Design review of a minibinder against nuclear transport factor 2B

The target was nuclear transport factor 2B from Mesangiospermae: MSQMDPDAVSKAFVEHYYSTFDTNRVGLAGLYQEASMLTFEGQKIQGVQSIVAKLTSLPFQQCKHHISTVDCQPSGPASGMLVFVSGNLQLAGEEHALKFSQMFHLMPTPQGSFYVFNDIFRLNYA

The starting minibinder was: QSEEDARETARLLRRLRRAQRRMIRAIERSGPRPQTPEWFRVVEEAATDERREFARYLAHFAERAQ

Here is the predicted structure of the unmutated complex.
Amino acid sequence: MSQMDPDAVSKAFVEHYYSTFDTNRVGLAGLYQEASMLTFEGQKIQGVQSIVAKLTSLPFQQCKHHISTVDCQPSGPASGMLVFVSGNLQLAGEEHALKFSQMFHLMPTPQGSFYVFNDIFRLNYA
Amino acid sequence: QSEEDARETARLLRRLRRAQRRMIRAIERSGPRPQTPEWFRVVEEAATDERREFARYLAHFAERAQ
Repeated sequence: MSQMDPDAVSKAFVEHYYSTFDTNRVGLAGLYQEASMLTFEGQKIQGVQSIVAKLTSLPFQQCKHHISTVDCQPSGPASGMLVFVSGNLQLAGEEHALKFSQMFHLMPTPQGSFYVFNDIFRLNYA
Repeated sequence: QSEEDARETARLLRRLRRAQRRMIRAIERSGPRPQTPEWFRVVEEAATDERREFARYLAHFAERAQ
């Protein structure tokens, strides 16, 4: 069986993803591909170019993702991983953080890293 | 596991961040509108090194977690 620890890899990926998001979202271009799809609050967006354009156009510039939980499991017979994240999103200038959930379906790259093949982001209002 | 392991993790992360910054600068300098063939070429070329460094970082982290 594999020697890799999926939980450790998934946590490292997620930390890199949100650090990039919170620092400079243009950098997320390296984590998506043409086949990637993002559903952001119900809006479906296809392809790395459109996804990065969406994320950079959000009506806030500075934010901080605080991760509460990261769960992962294999997504099929190959090397894919499903990763489910919950946490809080703190927007600059806002008093209260927003609860969020995000599902990543990660697939391997030819270089041996992962990219986000499917992505579902939801703010969780009480 | 050790101070050496933490030092190697930091080194790999710095390399990844450098490659990422180069990718970002290349994308921003291209100035192309989103959804053009040129934009895809710029993204693909600039991202190759970042993806390679990311793979090294992930592999190291996975091995360290073992």

All structures and effects described here came from comparing computed models of the complex, and none was measured.

The first mutant had histidine in place of Pro34, a binder loop residue that rested against target Gln49. In comparison to the starting design, it showed a large predicted loss of affinity. It could not be placed reliably on the target, perhaps because proline's rigidity had held the loop in shape.

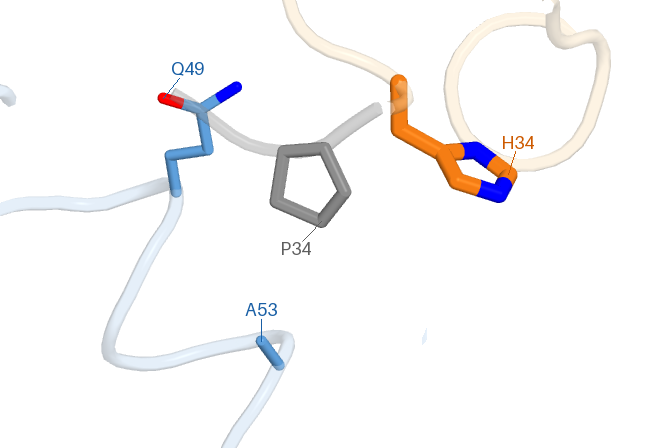
Histidine in place of Pro34, laid onto the earlier design's pose near target Gln49 and Ala53, with the old side chain gray, the new one orange and target residues blue. Each close-up shows one of several predicted models, with close polar atoms joined by dashes; the text follows the consensus of the predictions, so the two can differ.

Tryptophan in place of Phe61 enlarged a ring on the binder's second helix that lay against target Ala8 and Ala12. Affinity was estimated to be close to that of the working design, still the starting sequence. Tryptophan kept only the Ala12 contact, so its extra surface apparently added nothing, and Phe61 stayed.

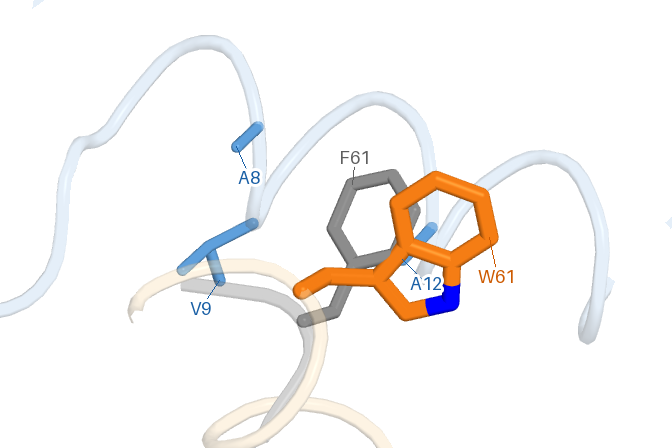
Tryptophan in place of Phe61, beside target Ala8, Val9 and Ala12.

Alanine in place of Arg17 shortened a side chain on the binder's first helix that only grazed target Ser19. Given this swap, the binder was expected to bind worse. Its position on the target became uncertain, which so marginal a contact did not explain.

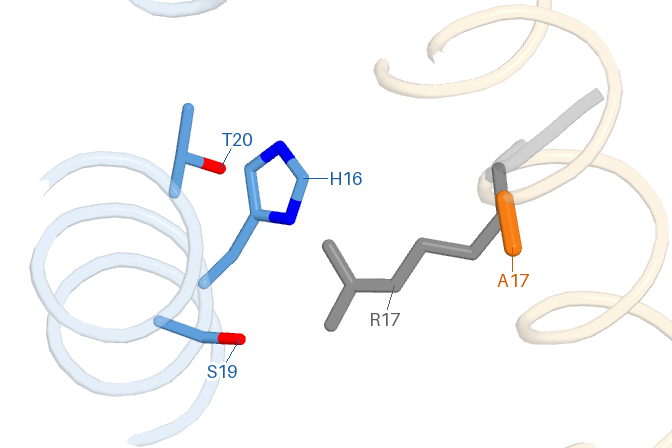
Alanine in place of Arg17, near target His16, Ser19 and Thr20.

Tyrosine was tried in place of Glu50, a second-helix residue hydrogen-bonded to target His16. Compared with the working design, this mutant showed a large gain in predicted affinity. Tyrosine preserved the hydrogen bond and also laid its ring against target His16, Gly30 and Leu31, while binder Leu58 lost contact with target Ser113. The ring probably covered this partly nonpolar patch better than a carboxylate, which is costly to bury. The mutant became the working design.

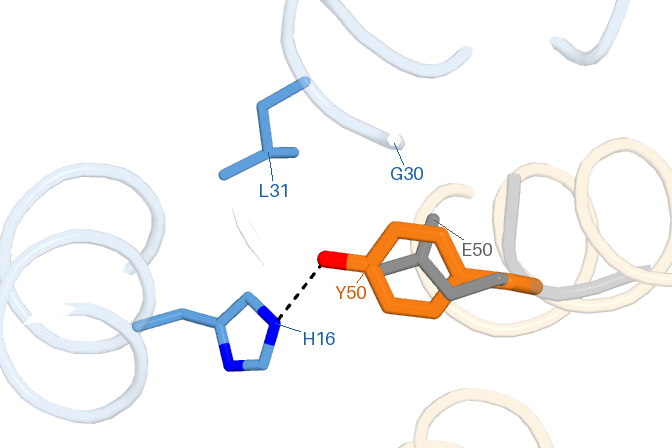
Tyrosine in place of Glu50, with target His16, Gly30 and Leu31.

Glutamine in place of Arg17 again altered the residue that brushed target Ser19. This mutant's estimated affinity was near that of the working design. Glutamine made no lasting target contact, although binder Leu58 regained target Ser113. Arginine's charge therefore seemed dispensable, at least with binder Tyr50 present. The swap was not kept.

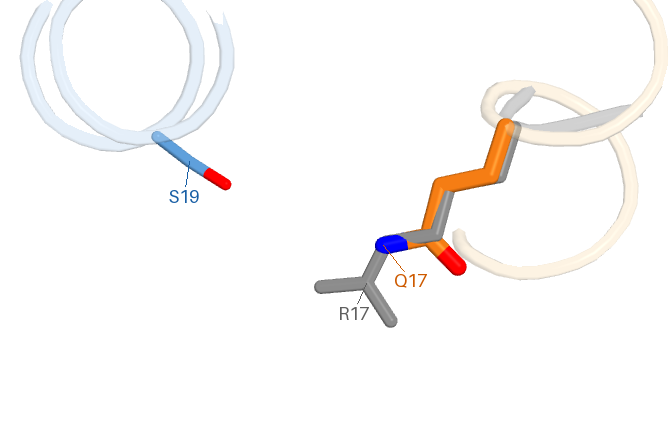
Glutamine in place of Arg17, near target Ser19.

One mutant combined valine in place of Pro32, tyrosine in place of Phe54, valine in place of Phe61 and arginine in place of Glu63. The binder's loop residues Pro32 and Glu63 had no stable partners, but Phe54 on its second helix sat against target Phe13, His16, Leu31 and Ser113, and Phe61 against target Ala8 and Ala12. The binder was predicted to bind much worse, and no dependable arrangement emerged. Burying a hydroxyl at position 54 may have been costly, but no swap was tested separately.

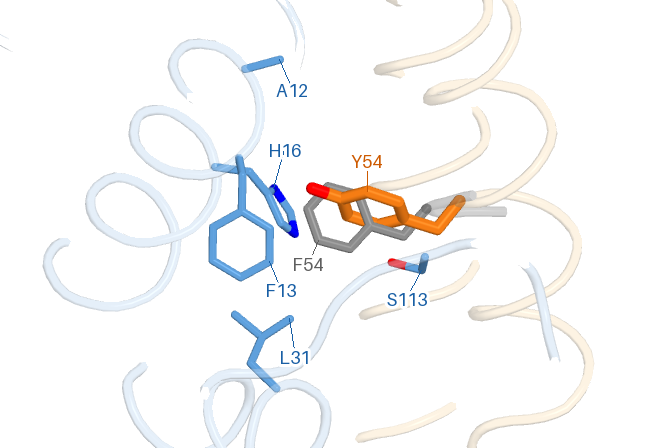
Tyrosine in place of Phe54, laid onto the earlier pose among target Ala12, Phe13, His16, Leu31 and Ser113.

Tyrosine in place of Trp39 changed a second-helix residue that had touched target Gln49 at the start but had no regular partner in the working design. The comparison showed essentially no change in predicted affinity. Tyrosine only skimmed Gln49, suggesting a peripheral position, and Trp39 remained.

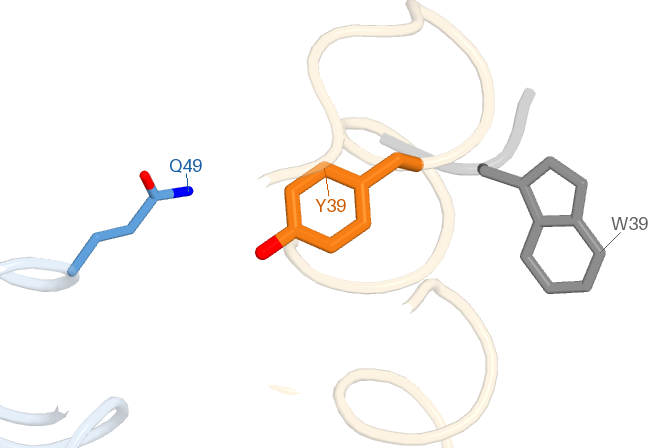
Tyrosine in place of Trp39, near target Gln49.

Arginine in place of Ala55 put a long, charged side chain where the second helix met Gly112 and Ser113 on a target strand. Affinity was estimated to be far lower than that of the working design. Arginine touched both residues and target Gln111, but binder Arg51 and Arg52 lost their contacts with Gln111. The added bulk probably disturbed a close fit between helix and strand.

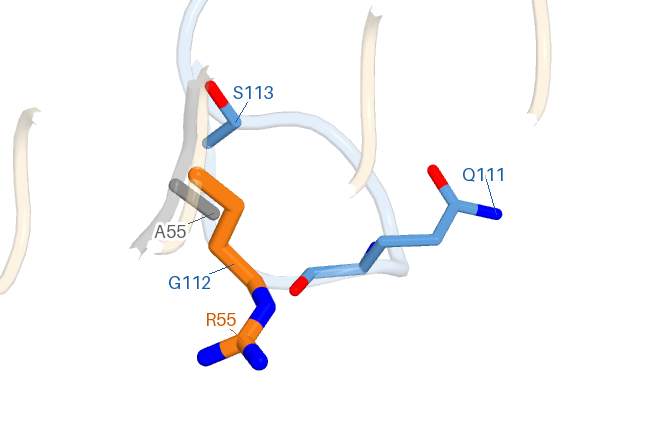
Arginine in place of Ala55, with target Gln111, Gly112 and Ser113.

Another mutant carried histidine in place of Ile24, asparagine in place of Arg52, histidine in place of Ala55 and leucine in place of Phe61. On the first helix, Ile24 had covered target Asn24, Val26 and Gly27. Arg52 and Ala55 had met the target's Gln111 to Ser113 stretch, and Phe61 its Ala8 and Ala12. Binding was expected to be much weaker, and the model gave no trustworthy placement. Crowding at position 55 would fit the arginine result, though the other swaps could have contributed.

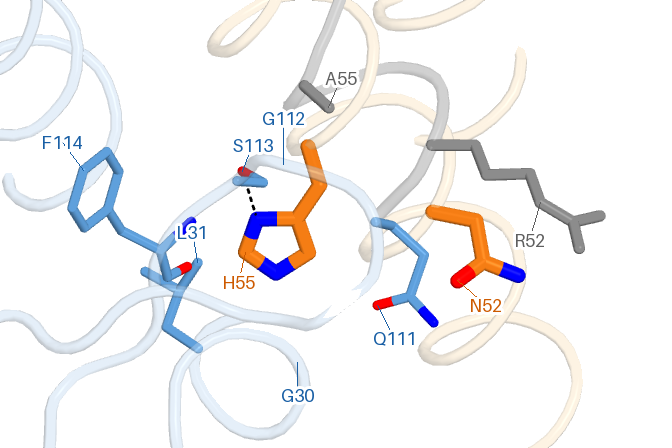
Histidine in place of Ala55 and asparagine in place of Arg52, near target Gln111, Gly112 and Ser113.

Glutamine went in place of Arg51, a second-helix residue that hydrogen-bonded to the backbone of target Gly30 and leaned on target Gln111. Relative to the working design, computed affinity was about unchanged. Glutamine kept both contacts and added hydrogen bonds to target Thr109 and Ser113, while binder Thr48 reached Gln111. The new bonds may only have repaid the cost of removing water from those groups. The swap was not adopted from this mutant.

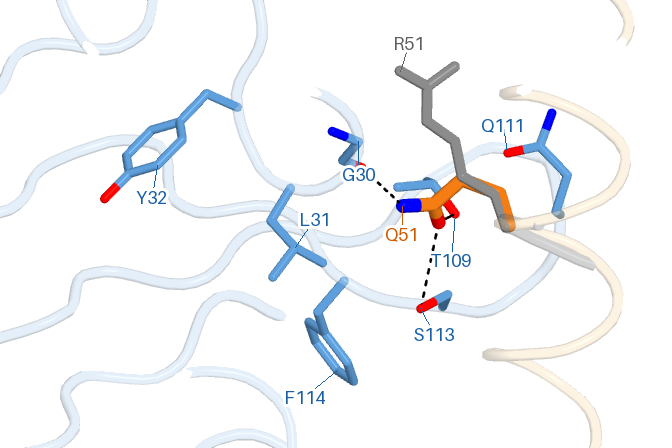
Glutamine in place of Arg51, among target Gly30, Thr109, Gln111 and Ser113.

Histidine in place of Leu16 came with leucine in place of Ile27, phenylalanine in place of Leu58 and lysine in place of Phe61. On the first helix, Leu16 had touched target His16, and Ile27 target Val26. On the second, Leu58 had met target Val9, Ala12 and Phe13, and Phe61 target Ala8 and Ala12. Estimated affinity fell far below that of the working design, and the binding geometry was unresolved. A larger ring and a new charge may have suited that nonpolar target helix poorly, but the cause was not isolated.

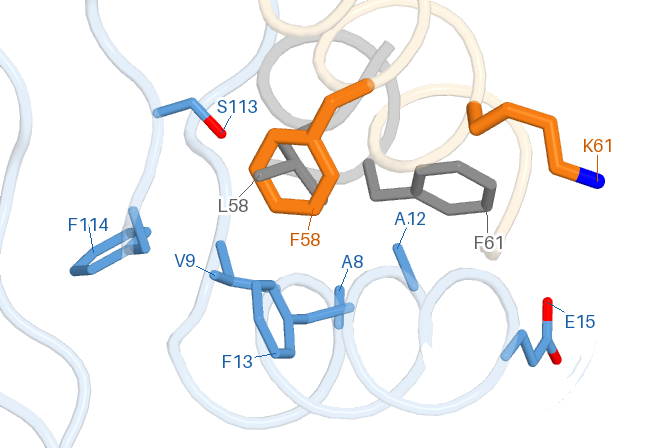
Phenylalanine in place of Leu58 and lysine in place of Phe61, near target Ala8, Val9, Ala12 and Phe13.

The second helix then received glutamine in place of Arg51, leucine in place of Phe54, and glycine in place of both Ala55 and Ala62. Arg51 had engaged target Gly30 and Gln111, and Phe54 target Phe13, His16, Leu31 and Ser113. Ala55 had met target Gly112 and Ser113, and Ala62 target Met4. With these swaps the binder was predicted to bind better, and all four joined Tyr50 in the working design.

Binder Gln51 hydrogen-bonded to target Thr109 and Ser113 and to the backbones of target Gly30 and Phe114. Leu54 touched target His16 and Ser113, Gly55 lightly brushed the strand, and Gly62 formed a backbone-to-backbone hydrogen bond with target Asp5. Binder Thr48 gained target Gln111, while Leu58 and Phe61 let go of target Val9 and Ala8, respectively. Smaller side chains may have let the helix settle more favorably. Since Gln51 alone had been neutral, the credit went to the combination.

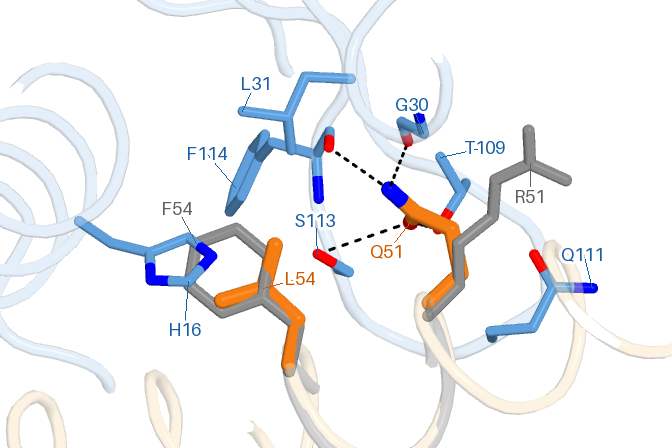
Glutamine in place of Arg51 and leucine in place of Phe54, with target His16, Gly30, Thr109, Ser113 and Phe114.

The same helix next took phenylalanine in place of Tyr50, methionine in place of Leu54, valine in place of Leu58 and leucine in place of Phe61. The old residues had together covered target Ala12, Phe13, His16, Gly30, Leu31 and Ser113. Against the working design, this mutant showed a large predicted loss of affinity, and its contacts could not be assigned. Phenylalanine lacks the hydroxyl for tyrosine's hydrogen bond to His16, but reshaping the nonpolar face could have mattered as much.

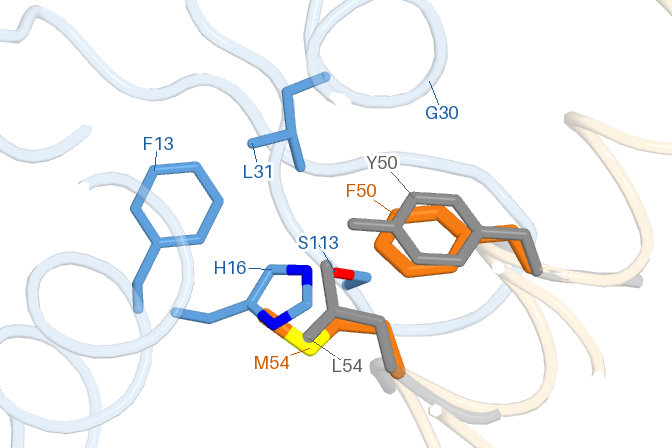
Phenylalanine in place of Tyr50 and methionine in place of Leu54, near target Phe13, His16, Gly30 and Leu31.

Tyrosine in place of Leu16 was combined with methionine in place of Gln20, leucine in place of Ile27 and tryptophan in place of Phe61. Gln20, on the first helix, had hydrogen-bonded to target Thr20, and the others had touched target His16, Val26 and Ala12, respectively. Affinity was estimated to be much lower than the working design's. Those three contacts survived, and tyrosine added a hydrogen bond to His16. However, methionine only grazed target His16 and Thr20, and binder Leu54 lost target Ser113. The missing Thr20 bond was a plausible cause, though not an isolated one.

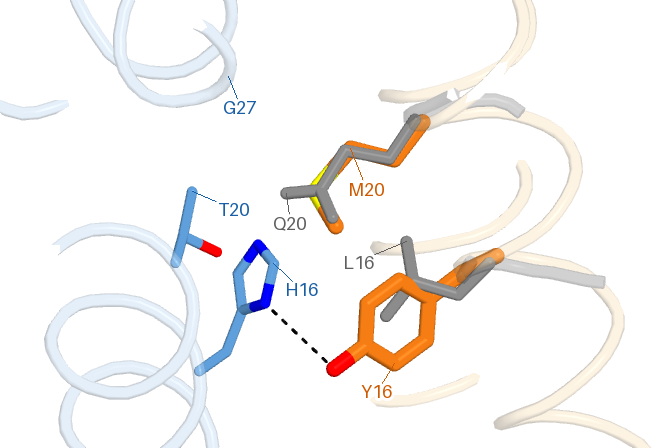
Methionine in place of Gln20 and tyrosine in place of Leu16, with target His16, Thr20 and Gly27.

A further mutant had serine in place of Leu16, phenylalanine in place of Tyr50, asparagine in place of Arg52 and aspartate in place of Leu54. Arg52 had rested on target Gln111, and the others had all contacted target His16. It was expected to bind far worse and had no well-defined bound position. Stripping nonpolar cover and a hydrogen bond from His16 while burying a charge nearby offered a likely explanation.

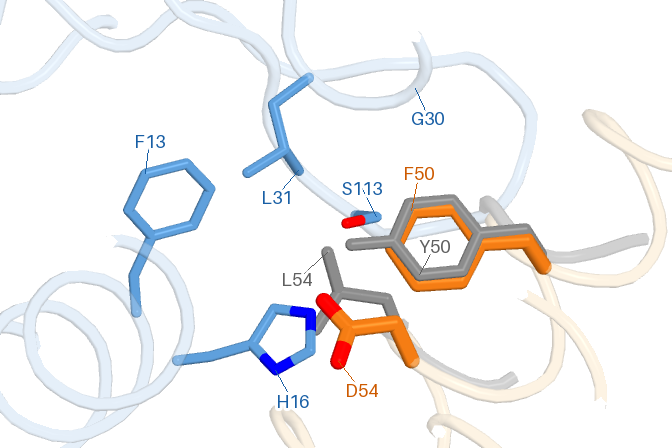
Phenylalanine in place of Tyr50 and aspartate in place of Leu54, laid onto the earlier pose near target Phe13, His16, Gly30 and Leu31.

Threonine in place of Arg52 shortened a side chain lying against target Gln111. In comparison to the working design, predicted affinity hardly changed. Threonine made the same contact, which apparently needed neither length nor charge. Arg52 was retained.

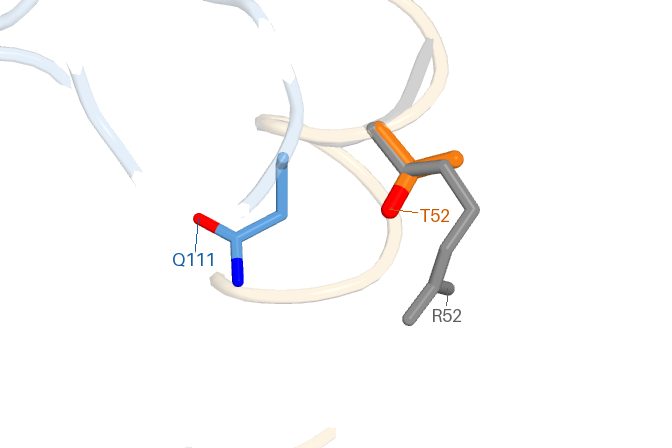
Threonine in place of Arg52, beside target Gln111.

Serine went in place of Leu54, which had nestled against target His16 and Ser113. This mutant's affinity was estimated to be far below the working design's, and it could not be positioned with any certainty. As a lone swap, it gave the clearest sign that position 54 needed nonpolar bulk, since a small polar residue probably left a gap.

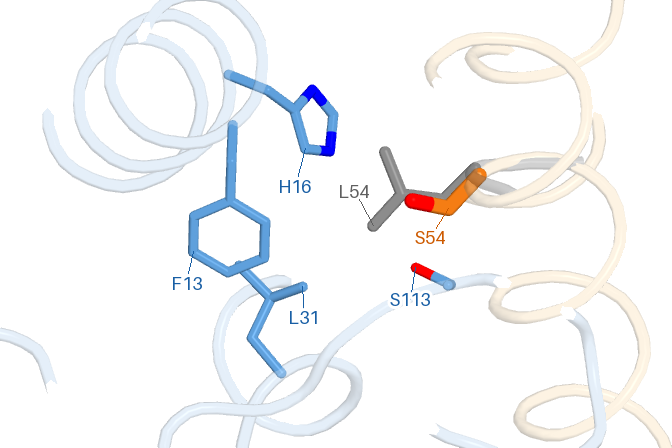
Serine in place of Leu54, laid onto the earlier pose among target Phe13, His16, Leu31 and Ser113.

Phenylalanine in place of Arg52 brought a ring to the contact with target Gln111. Given this swap, the binder was expected to bind about as before. The ring also rested on Gln111, again suggesting a tolerant position, and the swap was not carried forward.

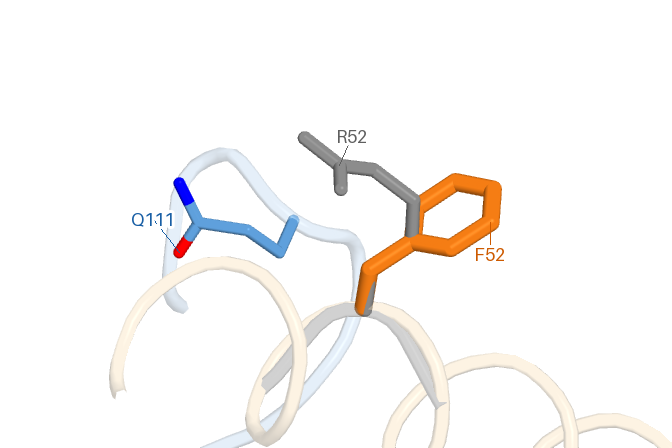
Phenylalanine in place of Arg52, beside target Gln111.

Tyrosine in place of Leu16 was also tried with glutamine in place of Ile27, glutamate in place of Gly55 and glycine in place of Arg64. Leu16 and Ile27 had touched target His16 and Val26, respectively, while Gly55 had skimmed target Gln111 to Ser113, and the loop residue Arg64 target Gln3. Compared with the working design, the mutant showed a large loss of computed affinity, with no reliable structure for the complex. Glutamate may have crowded the strand, as arginine seemed to, though its share was unknown.

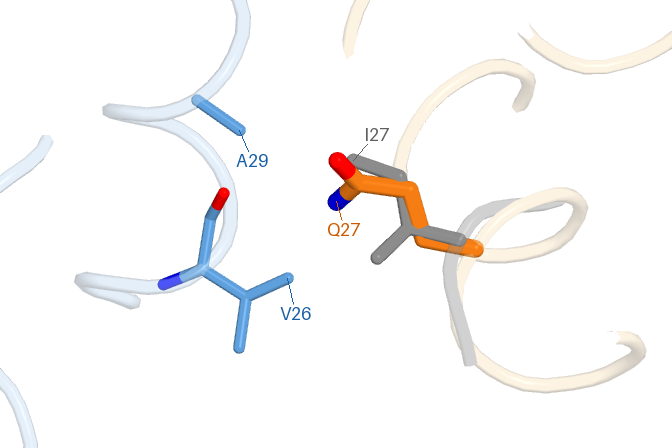
Glutamine in place of Ile27, laid onto the earlier pose near target Val26 and Ala29.

The best design overall carried Tyr50, Gln51, Leu54, Gly55 and Gly62. Its interface was modelled with confidence, and it was predicted to bind far better than the starting design.

Its sequence was: QSEEDARETARLLRRLRRAQRRMIRAIERSGPRPQTPEWFRVVEEAATDYQRELGRYLAHFGERAQ

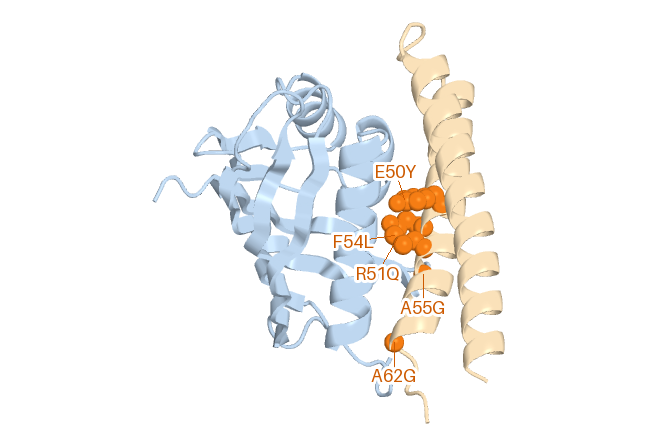
The final complex, with the target pale blue, the binder pale orange and side chains that differ from the start as orange spheres.

The predictions favored a binder that surrounded target His16, with tyrosine at position 50 for both a hydrogen bond and ring contact, leucine at 16, and leucine or phenylalanine at 54. Along the target strand, they favored a very small residue at 55 and a hydrogen-bonding one at 51, with Gln51, Leu54, Gly55 and Gly62 best taken as a set. Binder Leu58 and Phe61 supplied nonpolar cover for target Ala12 and Phe13. On the first helix, Gln20 bonded to target Thr20, while Met23, Ile24 and Ile27 covered the target surface around Val26 and Gly27, although none of those four was tested alone. Position 52 tolerated varied side chains, and 39 and 61 each accepted another aromatic ring. The predictions argued against a small polar residue at 54, bulk at 55, histidine in place of Pro34 and, less strongly, alanine in place of Arg17.